Q: What surface of the target does the binder cover?

A: The target is a TPR-like protein from Pleosporomycetidae, possibly one domain of it. The binder, a nanobody, is modelled against a mostly helical patch that mixes charged and hydrophobic side chains. The structures and the changes in binding described here are all computed, not measured.

Q: These are the starting sequences, with residues numbered sequentially along each chain rather than by an antibody scheme.

Target: MYQRALQGKEKAGVPEHSILKELNNLGILYKNLGRLNEAEKMYQRALQGYEKAWGPEHTSTLNTVNNLGLLYADLGRHNEAEKMYHRALNGFEKRLGYEHERCRRLRRVLAALERSL

Nanobody: QVQLVESGGSLVQPGGSLRLSCAASGRTLNVNAYGWFRQAPGKEREFVAAILWSTGKTNYADSAKGRFTLSRDNTKNTVYLQMNSLKPDDTAVYYCAAAGESFLPREADLYDYWGQGTQVTVSS

Predicted complex (target, then binder):
């Protein structure tokens, strides 16, 4: 059922928000299971769909960007992780404001990551 | 929301061993880094060790390296801290902490969820 619905919507060229959310959630699950390459595939599909549907700085897009950053850090791909974190930070600062708690948290996370490298 | 419950703290003699457990429940897919911190009376909370759930990668404080070993049990959502060759200086309340981070921060303020602590006392 799920796979058939996904295939039909992908033929239409823009996955529904619910399908994109499911792809992101599968990424989280695969990451928790240690299946990191599969998690990357799921997150990248979700990111592509969110960018196409709502743009590169929509909150859902930025949440998936942040999840890719976490995944790349798990994989030891530190440059890619920093690129994703900076993208998420820049986008959240524009949408939420520099002093928003989420932005302050993400700046602390990025600084801690850079110190550990 | 994630809940962490520590257990296993007790009184032991110098040179003894203890195994601490940290059982996680709730929305555990939201967390990946699990850390152990400790706090002796009158001292600041200090980092002991941490493990990534996704990979099993570990990080140990200098004071723990060689004596303490982290492990995890996927079937119980539980992290273990095996403490060997215990010294009076290891006396403290030991806290389990968890965060969504995919690296092993030593900074307590980067951990979002905390247990209540378990007392370890090493006395002559």
């Amino acid at each position: 059922m799920y796979q058939r619905a996904l295939q039909g919507k992908e033929k239409a060229g823009v996955p529904e928000h619910s399908i994109l959310k499911e792809l992101n959630n599968l990424g989280i699950l695969y990451k928790n299971l240690g299946r990191l390459n599969e998690a990357e595939k799921m997150y990248q599909r979700a990111l592509q769909g969110y960018e196409k549907a709502w743009g590169p700085e929509h909150t859902s897009t930025l949440n998936t960007v942040n999840n890719l950053g976490l995944l790349y850090a798990d994989l030891g791909r530190h440059n890619e992780a920093e690129k994703m974190y900076h993208r998420a930070l820049n986008g959240f600062e524009k949408r939420l404001g520099y002093e928003h708690e989420r932005c302050r948290r993400l700046r602390r996370v990025l600084a801690a990551l850079e110190r550990s490298l | 929301q994630v809940q962490l419950v520590e257990s296993g703290g007790s009184l032991v003699q110098p040179g003894g061993s203890l195994r601490l457990s940290c059982a996680a429940s709730g929305r555990t897919l939201n967390v990946n880094a699990y850390g152990w911190f400790r706090q002796a009376p009158g001292k600041e909370r200090e980092f002991v060790a941490a493990i990534l759930w996704s990979t099993g990668k570990t990080n140990y404080a200098d004071s723990a390296k060689g004596r303490f070993t982290l492990s995890r049990d996927n079937t119980k959502n539980t992290v273990y801290l095996q403490m060997n060759s215990l010294k009076p200086d290891d006396t403290a309340v030991y806290y389990c902490a968890a965060a969504g981070e995919s690296f092993l921060p030593r900074e307590a303020d980067l951990y979002d969820y905390w247990g209540q602590g378990t007392q370890v006392t090493v006395s002559s």

The opening round is S54T+F103L, in the binder's CDR2 and CDR3. What do the old residues touch, and what happens?

A: The starting design cannot be placed reliably on the target, so neither has known contacts. The variant comes out behind in the prediction and is dropped. Its placement is also uncertain, leaving no contacts to explain the result.

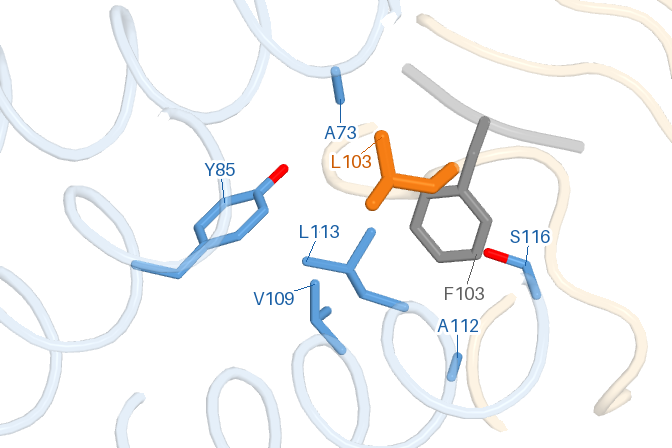
F103L near target Val109, Ala112 and Leu113, with the old side chain gray, the new one orange and the target's residues blue. Dashes in these pictures mark polar contacts in a single prediction; the discussion ignores those that don't recur across predictions.

Q: What about S102G, in CDR3 of that same starting design?

A: Ser102 likewise has no dependable contacts. The modelled interaction gets much stronger, and this variant becomes the parent sequence. The nanobody now has a defined position, with Gly102 making a backbone-to-backbone hydrogen bond to target Asp74. Having no side chain, glycine probably lets the loop bend and approach closely enough to form it.

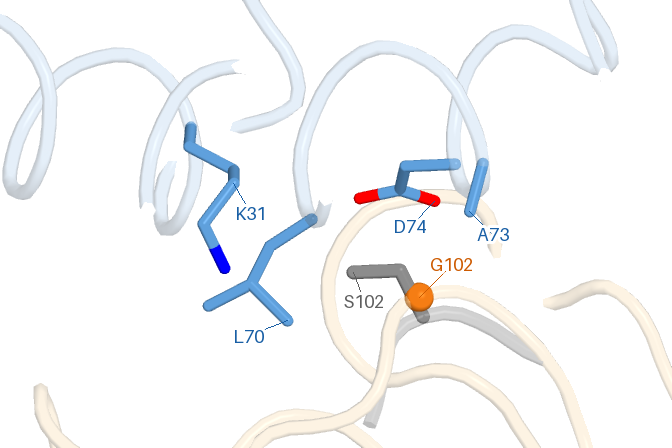
S102G with target Lys31, Leu70, Ala73 and Asp74.

Q: Next is G100P+D109E, both in CDR3. What does that do?

A: In the parent sequence, Gly100 only grazes target Leu70, and Asp109 forms a salt bridge with target Arg108. The pair brings a large predicted gain, and both substitutions are kept. Pro100 rests against target Leu70 and Arg105, while Glu109 lies against Arg108 without the salt bridge. Proline may add nonpolar contact and stiffen the loop, but neither substitution is tried alone, so the credit cannot be assigned.

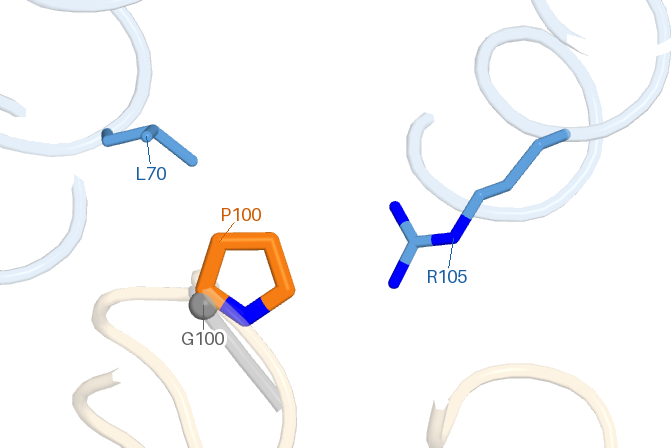
G100P with target Leu70 and Arg105.

Q: How does L52Y+S54D fare in CDR2?

A: The binder's Leu52 brushes target Asp74, and its Ser54 hydrogen-bonds to that same residue. The modelled interface deteriorates sharply, and the pair is discarded. The nanobody no longer has a clear placement. Aspartate at 54 could repel Asp74, and tyrosine could crowd the site, though their effects cannot be separated.

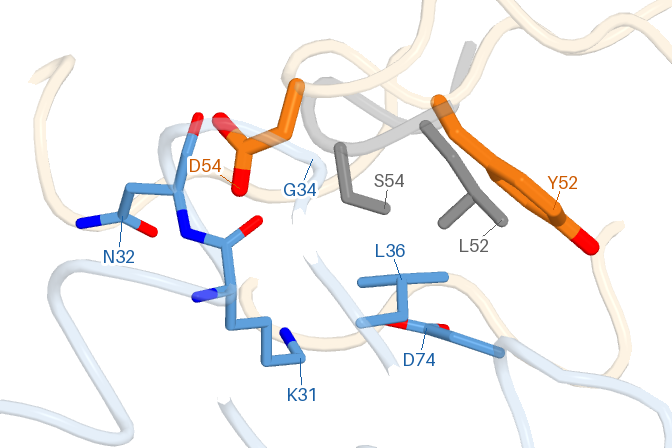
L52Y+S54D with target Lys31, Asn32, Leu36 and Asp74.

Q: And S54G by itself?

A: This removes the hydroxyl from the serine that bonds to target Asp74. The result is a large predicted loss, so Ser54 stays. The model cannot settle on a binding position, which suggests that this hydrogen bond helps anchor the nanobody.

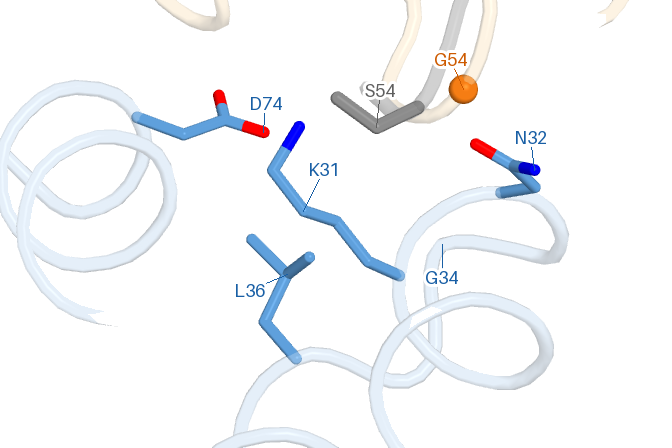
S54G with target Lys31, Asn32, Leu36 and Asp74.

Q: What happens next door, with T55I?

A: Thr55 of CDR2 makes only glancing contact with target Leu36 and Asp74. The prediction is essentially unchanged, and the parent sequence stands. Ile55 does nestle against Leu36, a natural hydrophobic pairing, but the contact seems to add little.

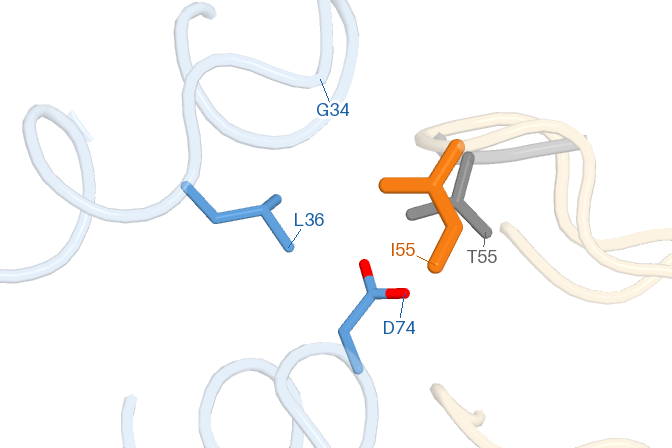
T55I with target Gly34, Leu36 and Asp74.

Q: What does N30F do in CDR1?

A: The binder's Asn30 has no consistent contact with the target. The variant comes out about level in the prediction and is not adopted. Phe30 reaches target Ile28, so here too a new hydrophobic contact brings no evident benefit.

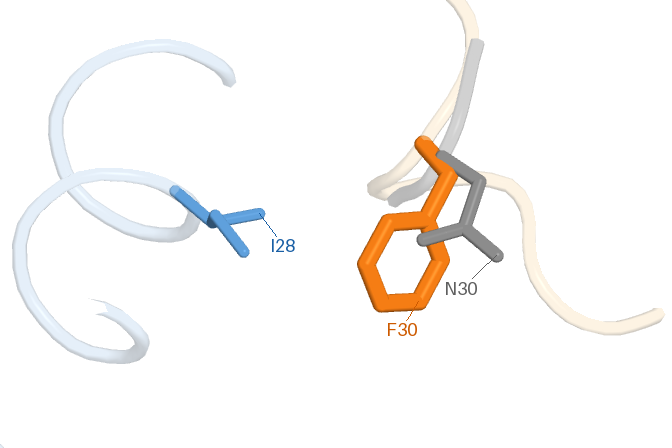
N30F with target Ile28.

Q: What about S54I?

A: A branched hydrocarbon replaces the serine bonded to target Asp74. This is expected to hurt badly, and it is set aside. No reliable pose remains. Isoleucine cannot supply the side-chain hydrogen bond, and its bulk probably sits poorly beside a carboxylate.

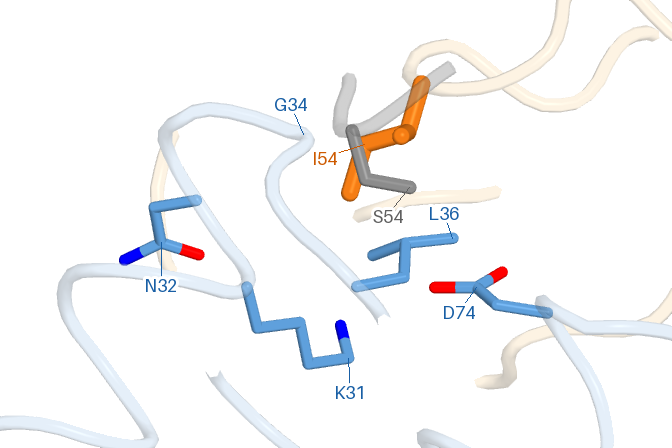
S54I with target Lys31, Asn32, Leu36 and Asp74.

Q: The next round is L29M+L110H, in CDR1 and CDR3. How does it go?

A: The binder's Leu29 lies against target Asn32. Its Leu110 contacts target Arg108 and Val109 and makes a backbone hydrogen bond to Arg105. The modelled interaction gets much weaker, and neither substitution is kept. Met29 preserves the Asn32 contact, whereas His110 touches Arg108 and Ala112 but loses Val109 and the hydrogen bond. That points toward the more polar histidine, without clearing the methionine.

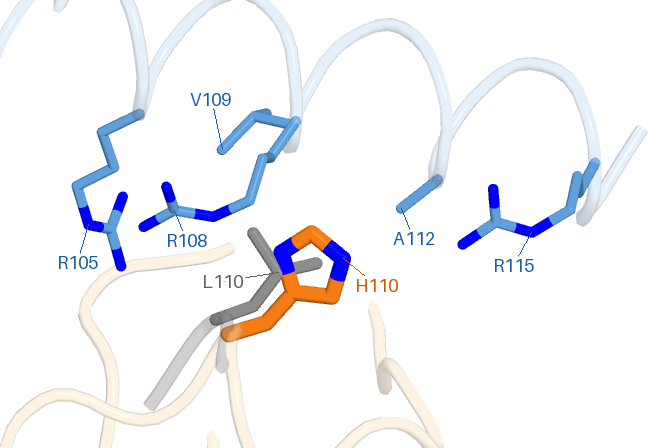
L110H with target Arg105, Arg108, Val109 and Ala112.

Q: And L29F+N32L, both in CDR1?

A: Leu29 leans on the target's Asn32, while the binder's own Asn32 hydrogen-bonds to target Asp74. This pair falls far behind in the prediction and is dropped. The binding position becomes uncertain. Leucine lacks the amide that can bond to Asp74, and phenylalanine may be too large, so either could be responsible.

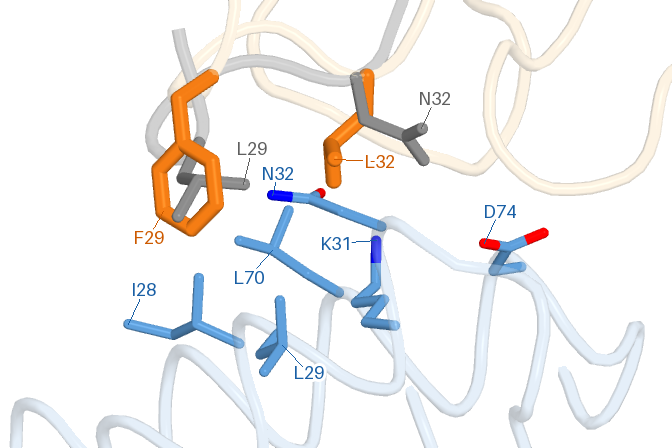
L29F+N32L with target Ile28, Lys31, Asn32 and Asp74.

Q: What does L110T do alone?

A: The leucine being replaced sits against target Arg108 and Val109, with its backbone bonded to Arg105. There is a predicted loss, so Leu110 remains. Thr110 only skims Arg105, Arg108 and Ala112, and the hydrogen bond is gone. As with histidine, the Val109 contact disappears too, suggesting that leucine's nonpolar shape seats this stretch of loop and so positions its backbone.

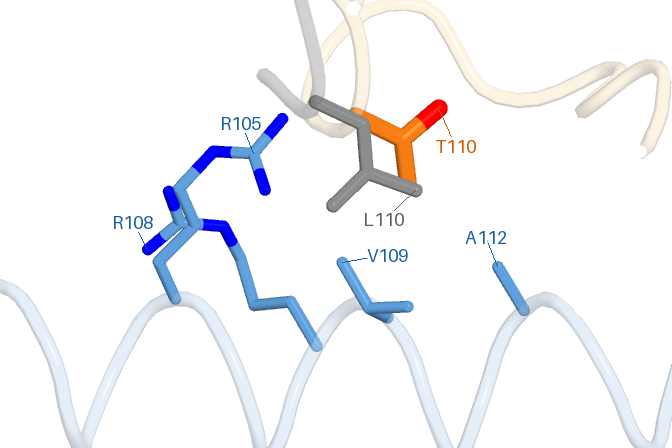
L110T with target Arg105, Arg108, Val109 and Ala112.

Q: How about S54Y?

A: Tyrosine takes the place of the serine that bonds to target Asp74. The modelled interface deteriorates greatly, and the parent sequence is retained. The nanobody again lacks a trustworthy placement. Tyrosine has a hydroxyl, but at the far end of a large ring, so the site probably needs a donor close to the backbone.

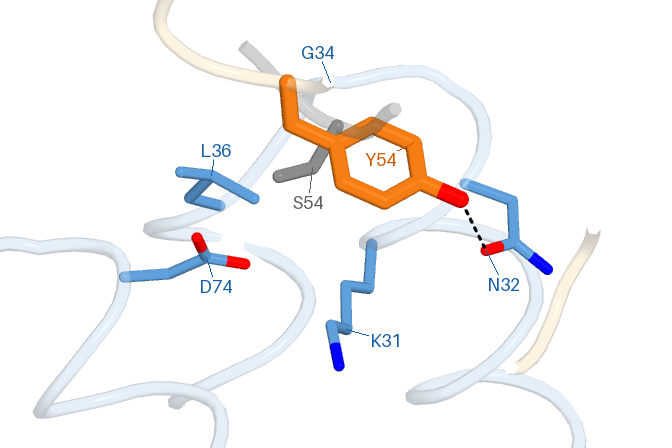
S54Y with target Lys31, Asn32, Leu36 and Asp74.

Q: What comes of A33L, in CDR1?

A: The binder's Ala33 makes no regular contact with the target. The modelled interface improves, and Leu33 joins the parent sequence. It makes no regular contact either, although the binder's Leu110 now also touches target Ala112. The larger side chain may support the loops from within the nanobody, but the contacts do not establish a cause.

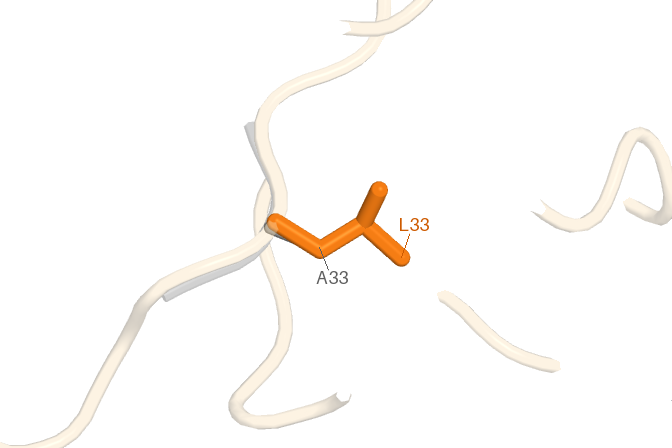
A33L, with no target residue close enough to be drawn.

Q: On that parent sequence, what does S54G+E101S do?

A: Ser54 still bonds to target Asp74, and Glu101 of CDR3 forms a salt bridge with target Arg105 while touching Val109. The variant comes out far behind in the prediction and is discarded. No clear pose emerges. S54G alone does the same to the earlier parent sequence, so this says little about the separate value of Glu101.

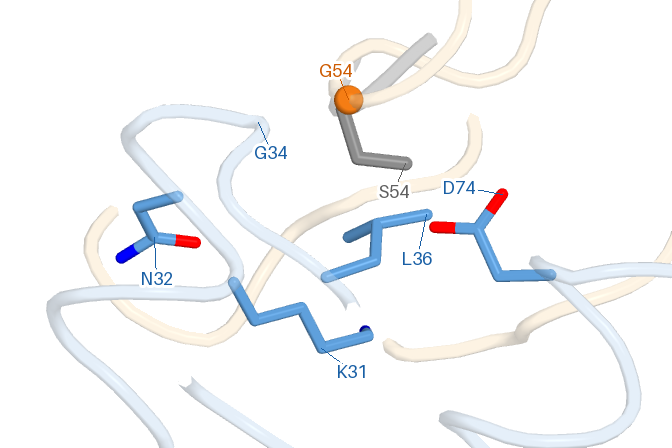
S54G with target Lys31, Asn32, Leu36 and Asp74.

Q: And G102S+F103E, in CDR3?

A: Gly102 holds the backbone hydrogen bond to target Asp74, and Phe103 lies across target Val109, Ala112 and Leu113. A large predicted loss follows, and the pair is not kept. The model can no longer place the nanobody with confidence. Serine undoes the earlier glycine substitution, and glutamate would put a charge against a hydrophobic patch. Both plausibly contribute.

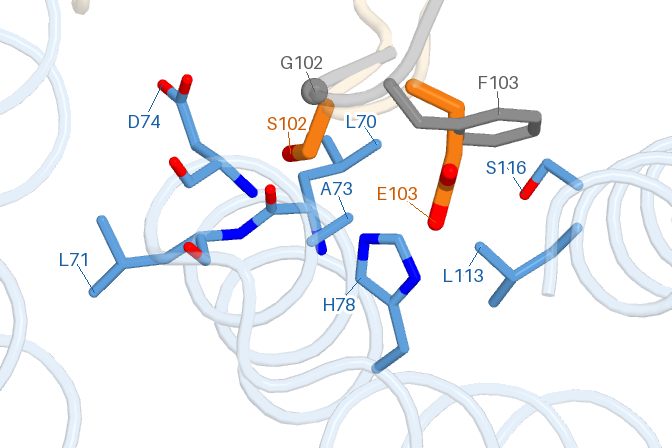
G102S+F103E laid onto the earlier design's pose, with target Ala73, Asp74, Leu113 and Ser116.

Q: Which design is best overall?

A: The one carrying A33L+G100P+S102G+D109E. It has a confidently modelled interface and comes out far ahead of the start in the prediction.

Its sequence is: QVQLVESGGSLVQPGGSLRLSCAASGRTLNVNLYGWFRQAPGKEREFVAAILWSTGKTNYADSAKGRFTLSRDNTKNTVYLQMNSLKPDDTAVYYCAAAPEGFLPREAELYDYWGQGTQVTVSS

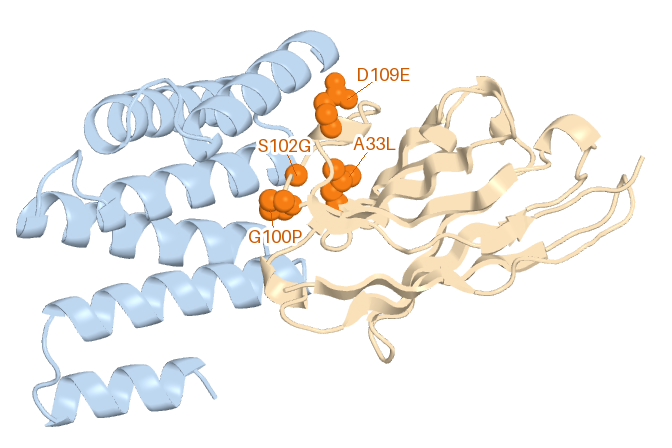
The whole final complex, with the target pale blue, the binder pale orange and the side chains that differ from the start as orange spheres.

Q: What does this target want from a binder?

A: The predictions favor a close ring of hydrogen-bond partners around target Asp74: the binder's Asn32, Ser54 and Gly102 backbone. Serine is favored at 54 and glycine at 102, while Asn32 is changed only as part of a pair.

On the target's Arg105 to Arg115 helix, the predictions favor nonpolar contacts flanked by acidic residues. The binder's Phe103 covers target Val109, Ala112 and Leu113. Its Leu110 lies against Arg108, Val109 and Ala112 and bonds to Arg105 through its backbone, and its Pro100 rests on Leu70 and Arg105. The binder's Glu101 and Asp112 form salt bridges with target Arg105, and its Glu107 with Arg115, though none of these is tested alone. In CDR1, Leu29 contacts target Asn32, and leucine is favored over alanine at 33, apparently indirectly.

Extra hydrophobic contact at binder positions 30 and 55 makes little predicted difference. What the predictions argue against is removing or enlarging the side chain of Ser54, putting a polar residue at 110, and probably placing a negative charge beside target Asp74 or against the hydrophobic patch under Phe103.